# Side-chain replacements in a minibinder against the rhodanese domain of M-phase inducer phosphatase

The target was the rhodanese domain of M-phase inducer phosphatase from Schizosaccharomyces pombe. The site comprised an exposed strand edge and the helices and loops on either side of it.

Target sequence: IFDKCIIIDCRFEYEYLGGHISTAVNLNTKQAIVDAFLSKPLTHRVALVFHCEHSAHRAPHLALHFRNTDRRMNSHRYPFLYYPEVYILHGGYKSFYENHKNRCD

Starting minibinder, 70 residues: GVKISKIADLNVDKPEVKKYLKGASEYNILEEKDDDGKEFLVITLSAPYSPAQKAIIEVLEKIAEEEANQ

This is the structural model for those sequences.
Amino acid sequence: IFDKCIIIDCRFEYEYLGGHISTAVNLNTKQAIVDAFLSKPLTHRVALVFHCEHSAHRAPHLALHFRNTDRRMNSHRYPFLYYPEVYILHGGYKSFYENHKNRCD
Amino acid sequence: GVKISKIADLNVDKPEVKKYLKGASEYNILEEKDDDGKEFLVITLSAPYSPAQKAIIEVLEKIAEEEANQ
């Protein structure tokens, strides 16, 4: 059970400004994501959902970096994590709307 | 519908992971590496989802529905 679901859009700013999931925040660097959630961990239970355009490369790598940082910060109290609920939106932004409007490869 | 994959730091050679996978009828596994070379598994189950996963999917589907109807 969690109190909030936060959607993290890992795409470049121009992709985010061109259209994004409602309520999603644009955080596209390892440092930005760590600063947002791990510098001062939130006290409520949140689920973090990472995505990029297709969720094949950027989102998995950023989510894994985030999990590793969380684990490292809490290694002395394994298996505790500040954010045990980390997810990837399968198929990314493209699949979420089932269209090709931002597909420019 | 909307599908999500949970990030887990699982070792595929661990007995508990192998037992879990043998019991599943529908699953998808992607092997990933972080920047330090640590292997992770991204496990997607078709169904059933946990209560937390169901809640996340409901939020995402509601957002998609509202944006389609604007």

In the starting model, binder strand 1 paired with target V86 and I88. Strands 2 and 3 faced the target helix bearing L64, R67, N68 and R71, while binder helix 2 ran from target F2 toward S22 and F96. All structures were predicted, and effects on binding were computed from their interfaces rather than measured.

## Helix 2 and the binder sheet

With A64V, predicted binding stayed about the same. Binder A64, in helix 2, rested against target F96, and valine kept that contact while also reaching target H100. The added nonpolar surface brought no evident benefit, so the starting sequence remained the working design.

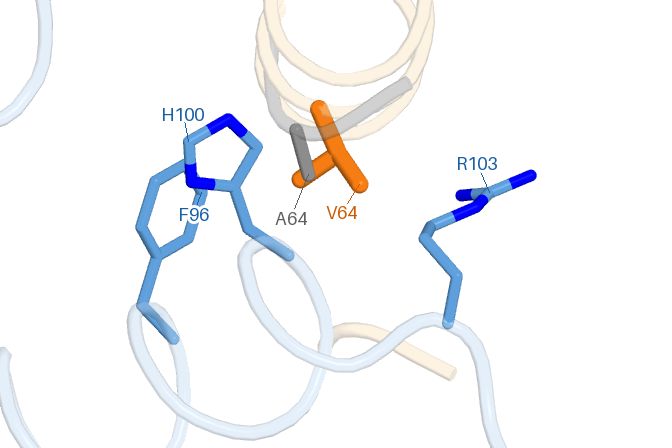
A64V is shown near target F96, H100 and R103, with the old side chain in gray, the new one in orange and target residues in blue. In every panel, a dashed line is a polar contact in that particular model; the description keeps to bonds found in a majority of the models.

With I4R and F40H applied, predicted binding was reduced. Binder I4 in strand 1 had covered target Y87 and L89, and F40 in strand 3 had lain against target L64, R67 and N68. The variant could not be placed reliably and was dropped. Making both side chains more polar probably weakened their packing, although their effects were not separated.

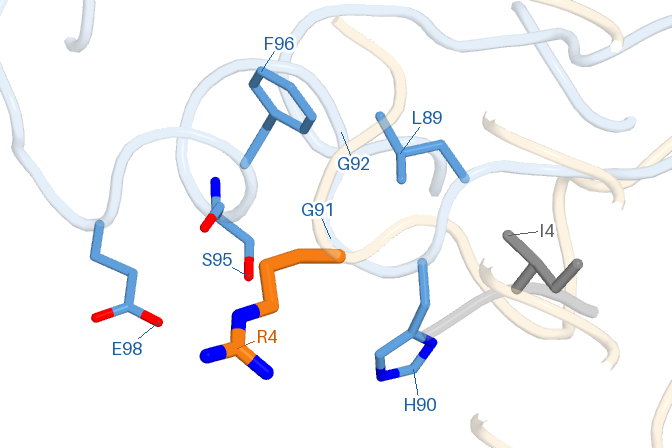
I4R is superimposed on the earlier design's pose, near target L89, H90 and F96.

Making V2I, V12E, V42I and A64S together raised predicted binding sharply. In the binder loop after strand 1, V12 had lacked a steady partner, whereas E12 formed salt bridges with target R67 and R71 and lay against Y78. Neighbouring binder D13 also paired with target R67, while binder D9 lost its bridge to R71.

Binder I2 met target F96 more fully than valine had, I42 reached target P60 and I88, and S64 kept the contact with target F96. Acidic groups beside the arginines and fuller nonpolar packing were both plausible contributors. All four replacements entered the working design.

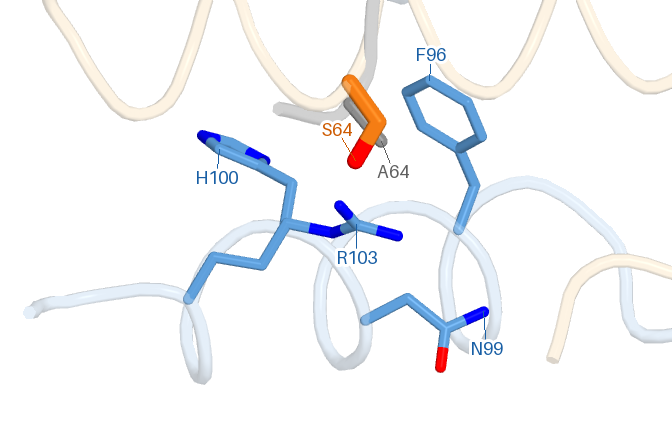
A64S is shown with target F96, N99, H100 and R103.

Relative to the working design, the variant carrying D13Q and Q53M was predicted to bind worse. Neutral Q13 lost the salt bridge to target R67, while M53 in helix 2 touched target Y87 as glutamine had. The lost charge pair was the likelier cause, though this variant did not isolate it. Neither replacement was kept.

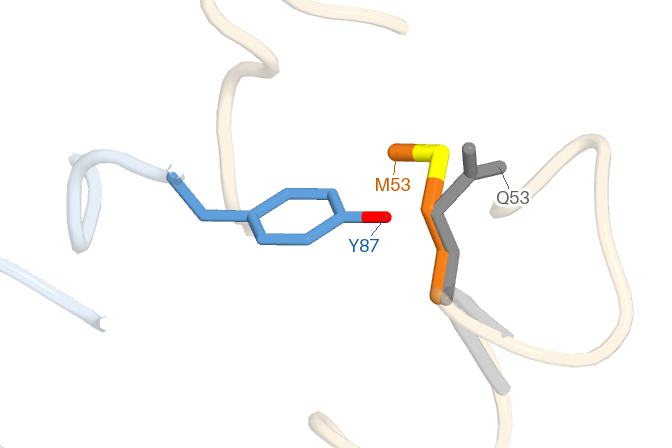
Q53M is shown beside target Y87.

Modelled engagement of the target by the I56S variant fell steeply. Binder I56 had projected from helix 2 into a hydrophobic patch formed by target F2, C5, A47 and Y87. Serine was presumably too small and polar to fill that space. No dependable binding arrangement emerged, and isoleucine was retained.

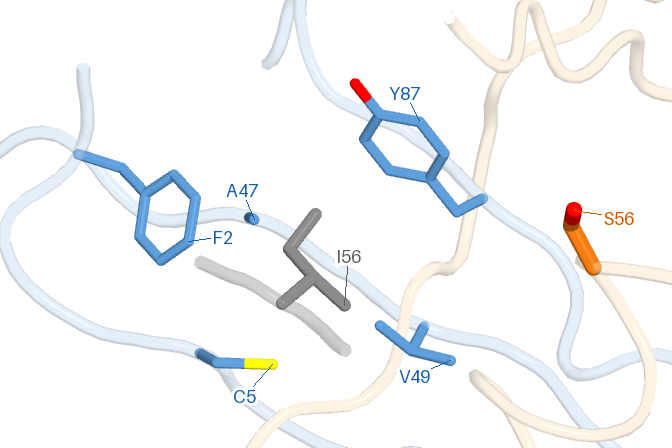
I56S is superimposed on the earlier design's pose, among target F2, C5, A47, V49 and Y87.

Under F40Y, predicted binding held roughly level. Binder F40 contacted target L64 and R67 in the working design. Tyrosine kept the L64 contact and exchanged R67 for N68, to which it formed a hydrogen bond. Either aromatic ring appeared to suit this surface, and phenylalanine stayed.

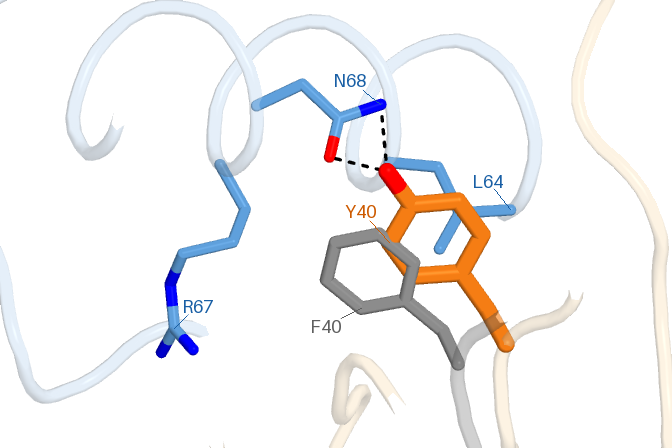
F40Y is shown against target L64, R67 and N68.

## The loops, the paired strand and the chain ends

With E12S, D35L, E67D and A68V applied, computed binding was reduced. Binder S12 gave up the salt bridges to target R67 and R71, and L35 gave up the one to target K30. At the end of helix 2, D67 still formed a hydrogen bond to target S22, and V68 gained packing against target H100. Removing acidic loop residues from basic partners probably outweighed that gain, and the set was discarded.

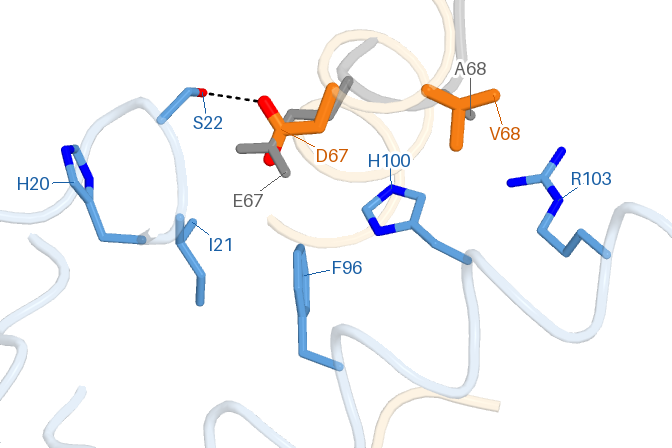
E67D and A68V are shown near target S22, F96, H100 and R103.

Introducing G1Y and K3I at the binder's N terminus increased predicted binding. Y1 only grazed target N99, as glycine had. I3, like lysine, lay against target H90 and shared a backbone hydrogen bond with it, so the local contacts did not explain the gain. Farther away, binder E16 paired with target R67 but approached the like-charged E85, and binder I56 reached target V49. Both replacements were carried forward.

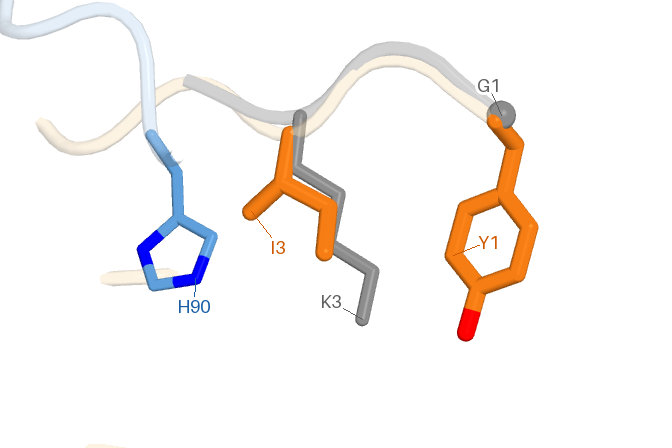
K3I and G1Y are shown with target H90.

Against this working design, I3Q was predicted to be about equivalent. Glutamine preserved both the packing and the backbone hydrogen bond with target H90, suggesting that binder position 3 did not require a hydrophobic side chain. I3 was retained.

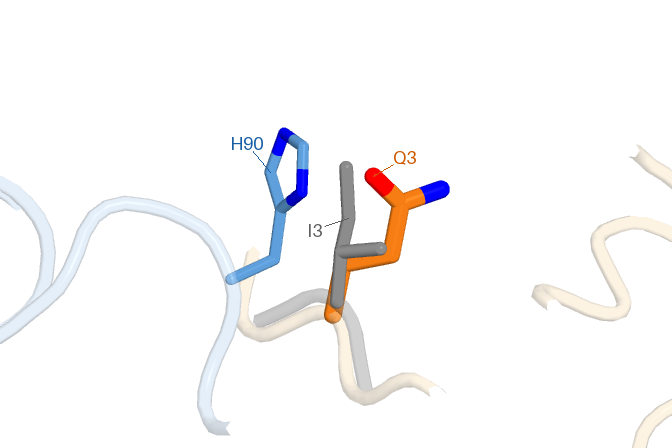
I3Q is shown beside target H90.

Predicted engagement by the variant with S5W and I7N weakened greatly. Both binder positions lay in strand 1, where S5 had made a backbone hydrogen bond to target I88 and I7 one to target V86. The binder's I7 side chain had also nestled among target A63, L64, R67 and I88. The variant had no reliable placement and was set aside. A polar amide in that largely nonpolar recess, a bulky indole beside the paired strands, or both could have been responsible.

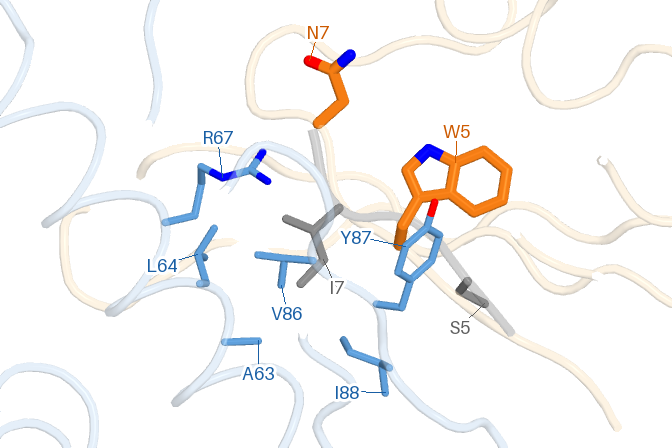
S5W and I7N are superimposed on the earlier design's pose, near target A63, L64, R67, V86 and I88.

The effect of E12V was that predicted binding went down. Valine preserved the backbone hydrogen bond and packing with target Y78 but lost the contacts with R71, including the salt bridge. Binder E16 also lost its pairing with target R67. This single reversion supported a contribution from glutamate to the earlier gain, and E12 was kept.

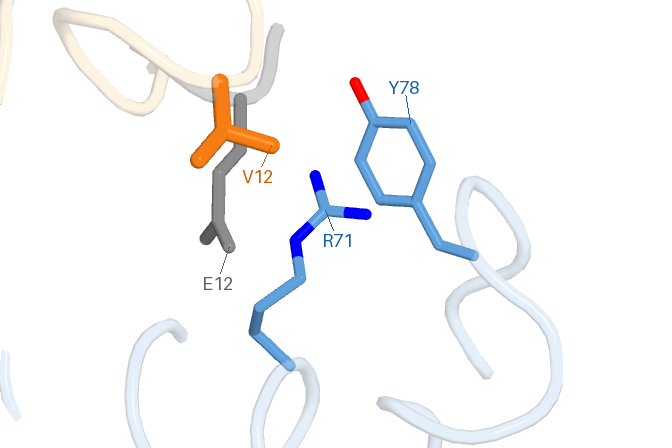
E12V is shown with target R71 and Y78.

With D13H applied, binding was expected to be weaker. Binder D13 had bridged target R67 and R71, whereas histidine held no steady contact. A largely neutral ring was presumably a poor substitute for a carboxylate beside these arginines, and the replacement was not adopted.

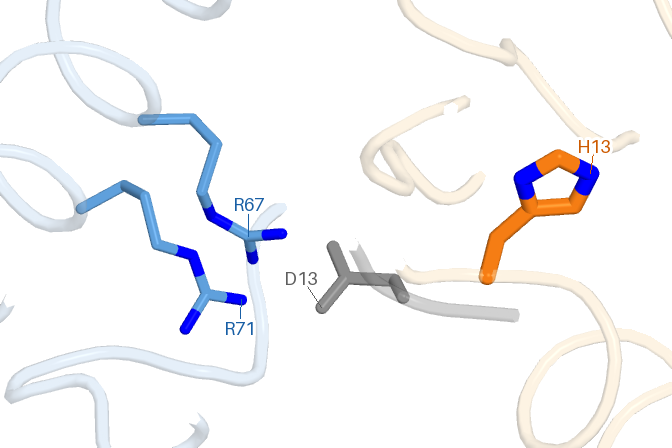
D13H is shown with target R67 and R71.

Making D13E at the same position lowered predicted binding. Glutamate retained the salt bridges to target R67 and R71, so charge alone did not account for the preference. Elsewhere, binder E16 lost its bridge to target R67 and binder S64 lost a backbone hydrogen bond to target H100. The shorter aspartate may have fitted the loop geometry better, and it stayed.

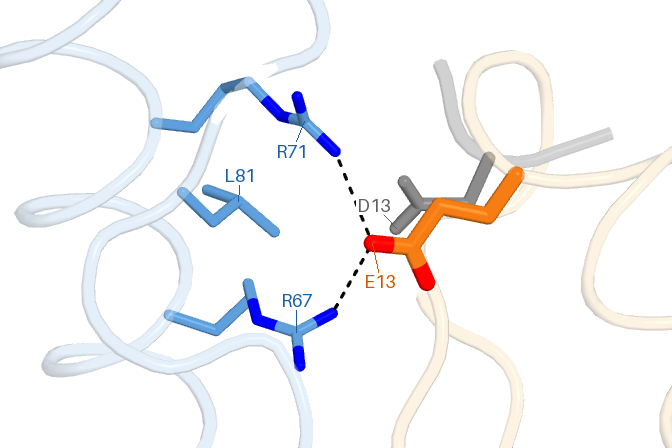
D13E is shown near target R67, R71 and L81.

Compared with the working design, the combination of I4Y, K6M, D13H and A68H was predicted to bind far worse. Binder I4 had contacted target Y87 and L89, K6 had paired with target E85, D13 had engaged the target arginines, and the A68 backbone had bonded to target H100. The new complex was too uncertain for contacts to be assigned. D13H had been unfavorable alone, and added bulk and lost charge in strand 1 may have compounded it. None was retained.

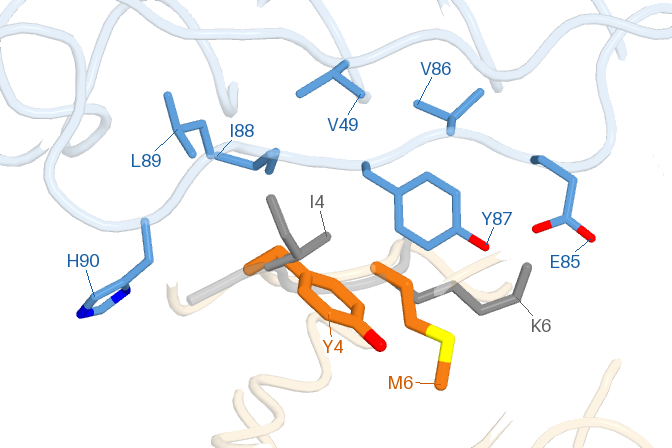
I4Y and K6M are superimposed on the earlier design's pose, along target E85, Y87, L89 and H90.

Modelled engagement of the target by the Y1G variant strengthened. Neither residue did more than brush target N99, so direct contacts offered no explanation. Binder D9 gained salt bridges to target R67 and R71 as binder E12 and E16 lost theirs. This variant became the working design.

Restoring glycine left K3I as the only survivor of the earlier N-terminal pair, which placed the benefit at position 3. Because glutamine had served about equally there, removing lysine may have mattered more than adding isoleucine.

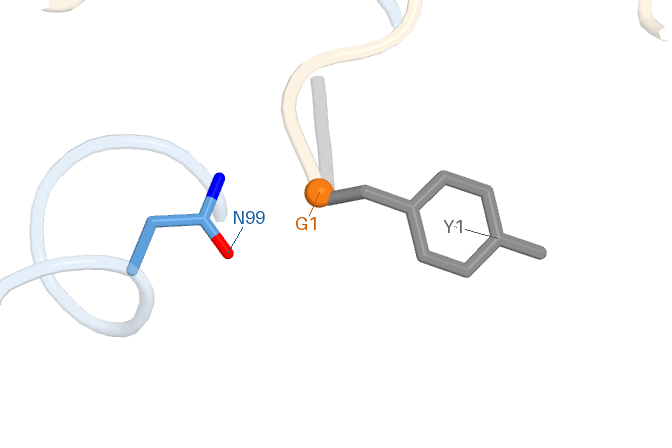
Y1G is shown near target N99.

## The interface rim

With S46N, predicted binding stayed essentially where it was. Neither serine nor asparagine at this position in binder strand 3 made lasting contact with the target, consistent with a location outside the interface. S46 was left in place.

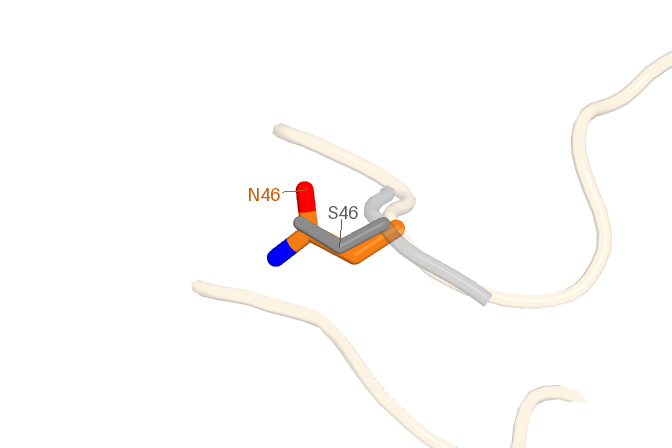
S46N is shown with no target residue close enough to be drawn.

With S5I, Y20I, D34V and E67H applied, predicted binding was greatly reduced. Binder I5 kept the backbone bond to target I88 and added contact with H90, while I20 in helix 1 lost a marginal contact with target Y87. Binder V34 could not maintain the hydrogen bond to target N68, and H67 lost the one to the backbone of target S22. Binder D13 also parted from target R67. These polar losses offered a plausible explanation, although no single replacement could be blamed. The working design was unchanged.

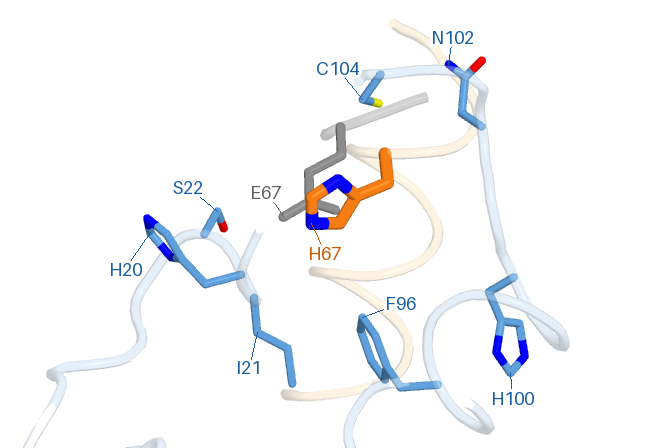
E67H is shown near target H20, I21, S22, F96 and H100.

Introducing D34N and I63R decreased predicted binding. Despite its similar size, binder N34 in strand 2 lost the hydrogen bond to target N68. In helix 2, I63 had rested on target I21 and T23, whereas arginine only skirted target N102 and the like-charged R103. Either loss could have contributed, and neither replacement was kept.

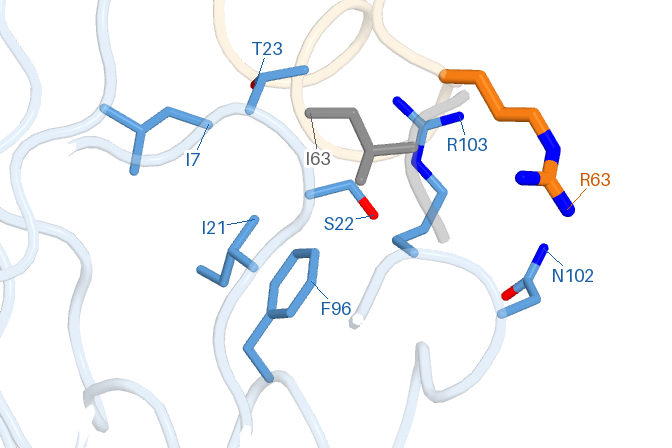
I63R is shown near target I21, T23, N102 and R103.

## The whole interface

The best design overall was the one obtained with Y1G. It differed from the start by V2I, K3I, V12E, V42I and A64S, and was predicted to bind far better.

Final sequence: GIIISKIADLNEDKPEVKKYLKGASEYNILEEKDDDGKEFLIITLSAPYSPAQKAIIEVLEKISEEEANQ

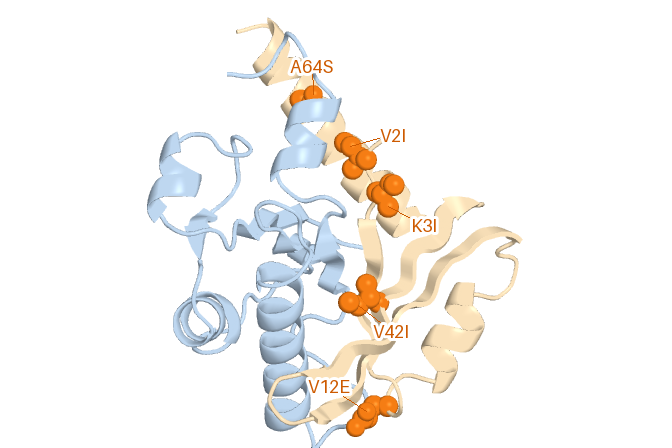
The final complex is shown with the target in pale blue, the binder in pale orange and the side chains that differ from the start as orange spheres.

The predictions favored a binder whose backbone at positions 3, 5 and 7 paired with target H90, I88 and V86, flanked by nonpolar side chains. These were binder I4 over target Y87 and L89, binder I7 against target A63 and L64, and phenylalanine or tyrosine at binder position 40. In helix 2, I56 filled the patch around target F2 and C5, and I63 covered target I21 and T23. The case for a sizeable hydrophobic residue was clearest at position 56, since positions 4, 7 and 63 were changed only in combination.

Opposite target R67 and R71, the models favored an acidic binder loop, with glutamate at 12 and specifically aspartate at 13, accompanied by D9. Better-ranked designs also kept binder K6, D34, D35 and E67 facing target E85, N68, K30 and S22, respectively, though that evidence came from grouped replacements. Glycine was preferred to tyrosine at binder position 1, isoleucine or glutamine suited position 3, and positions 46 and 64 tolerated the modest changes tried. The predictions argued against placing polar or charged groups at the hydrophobic contacts, neutralizing the acidic residues at the interface, or lengthening binder D13.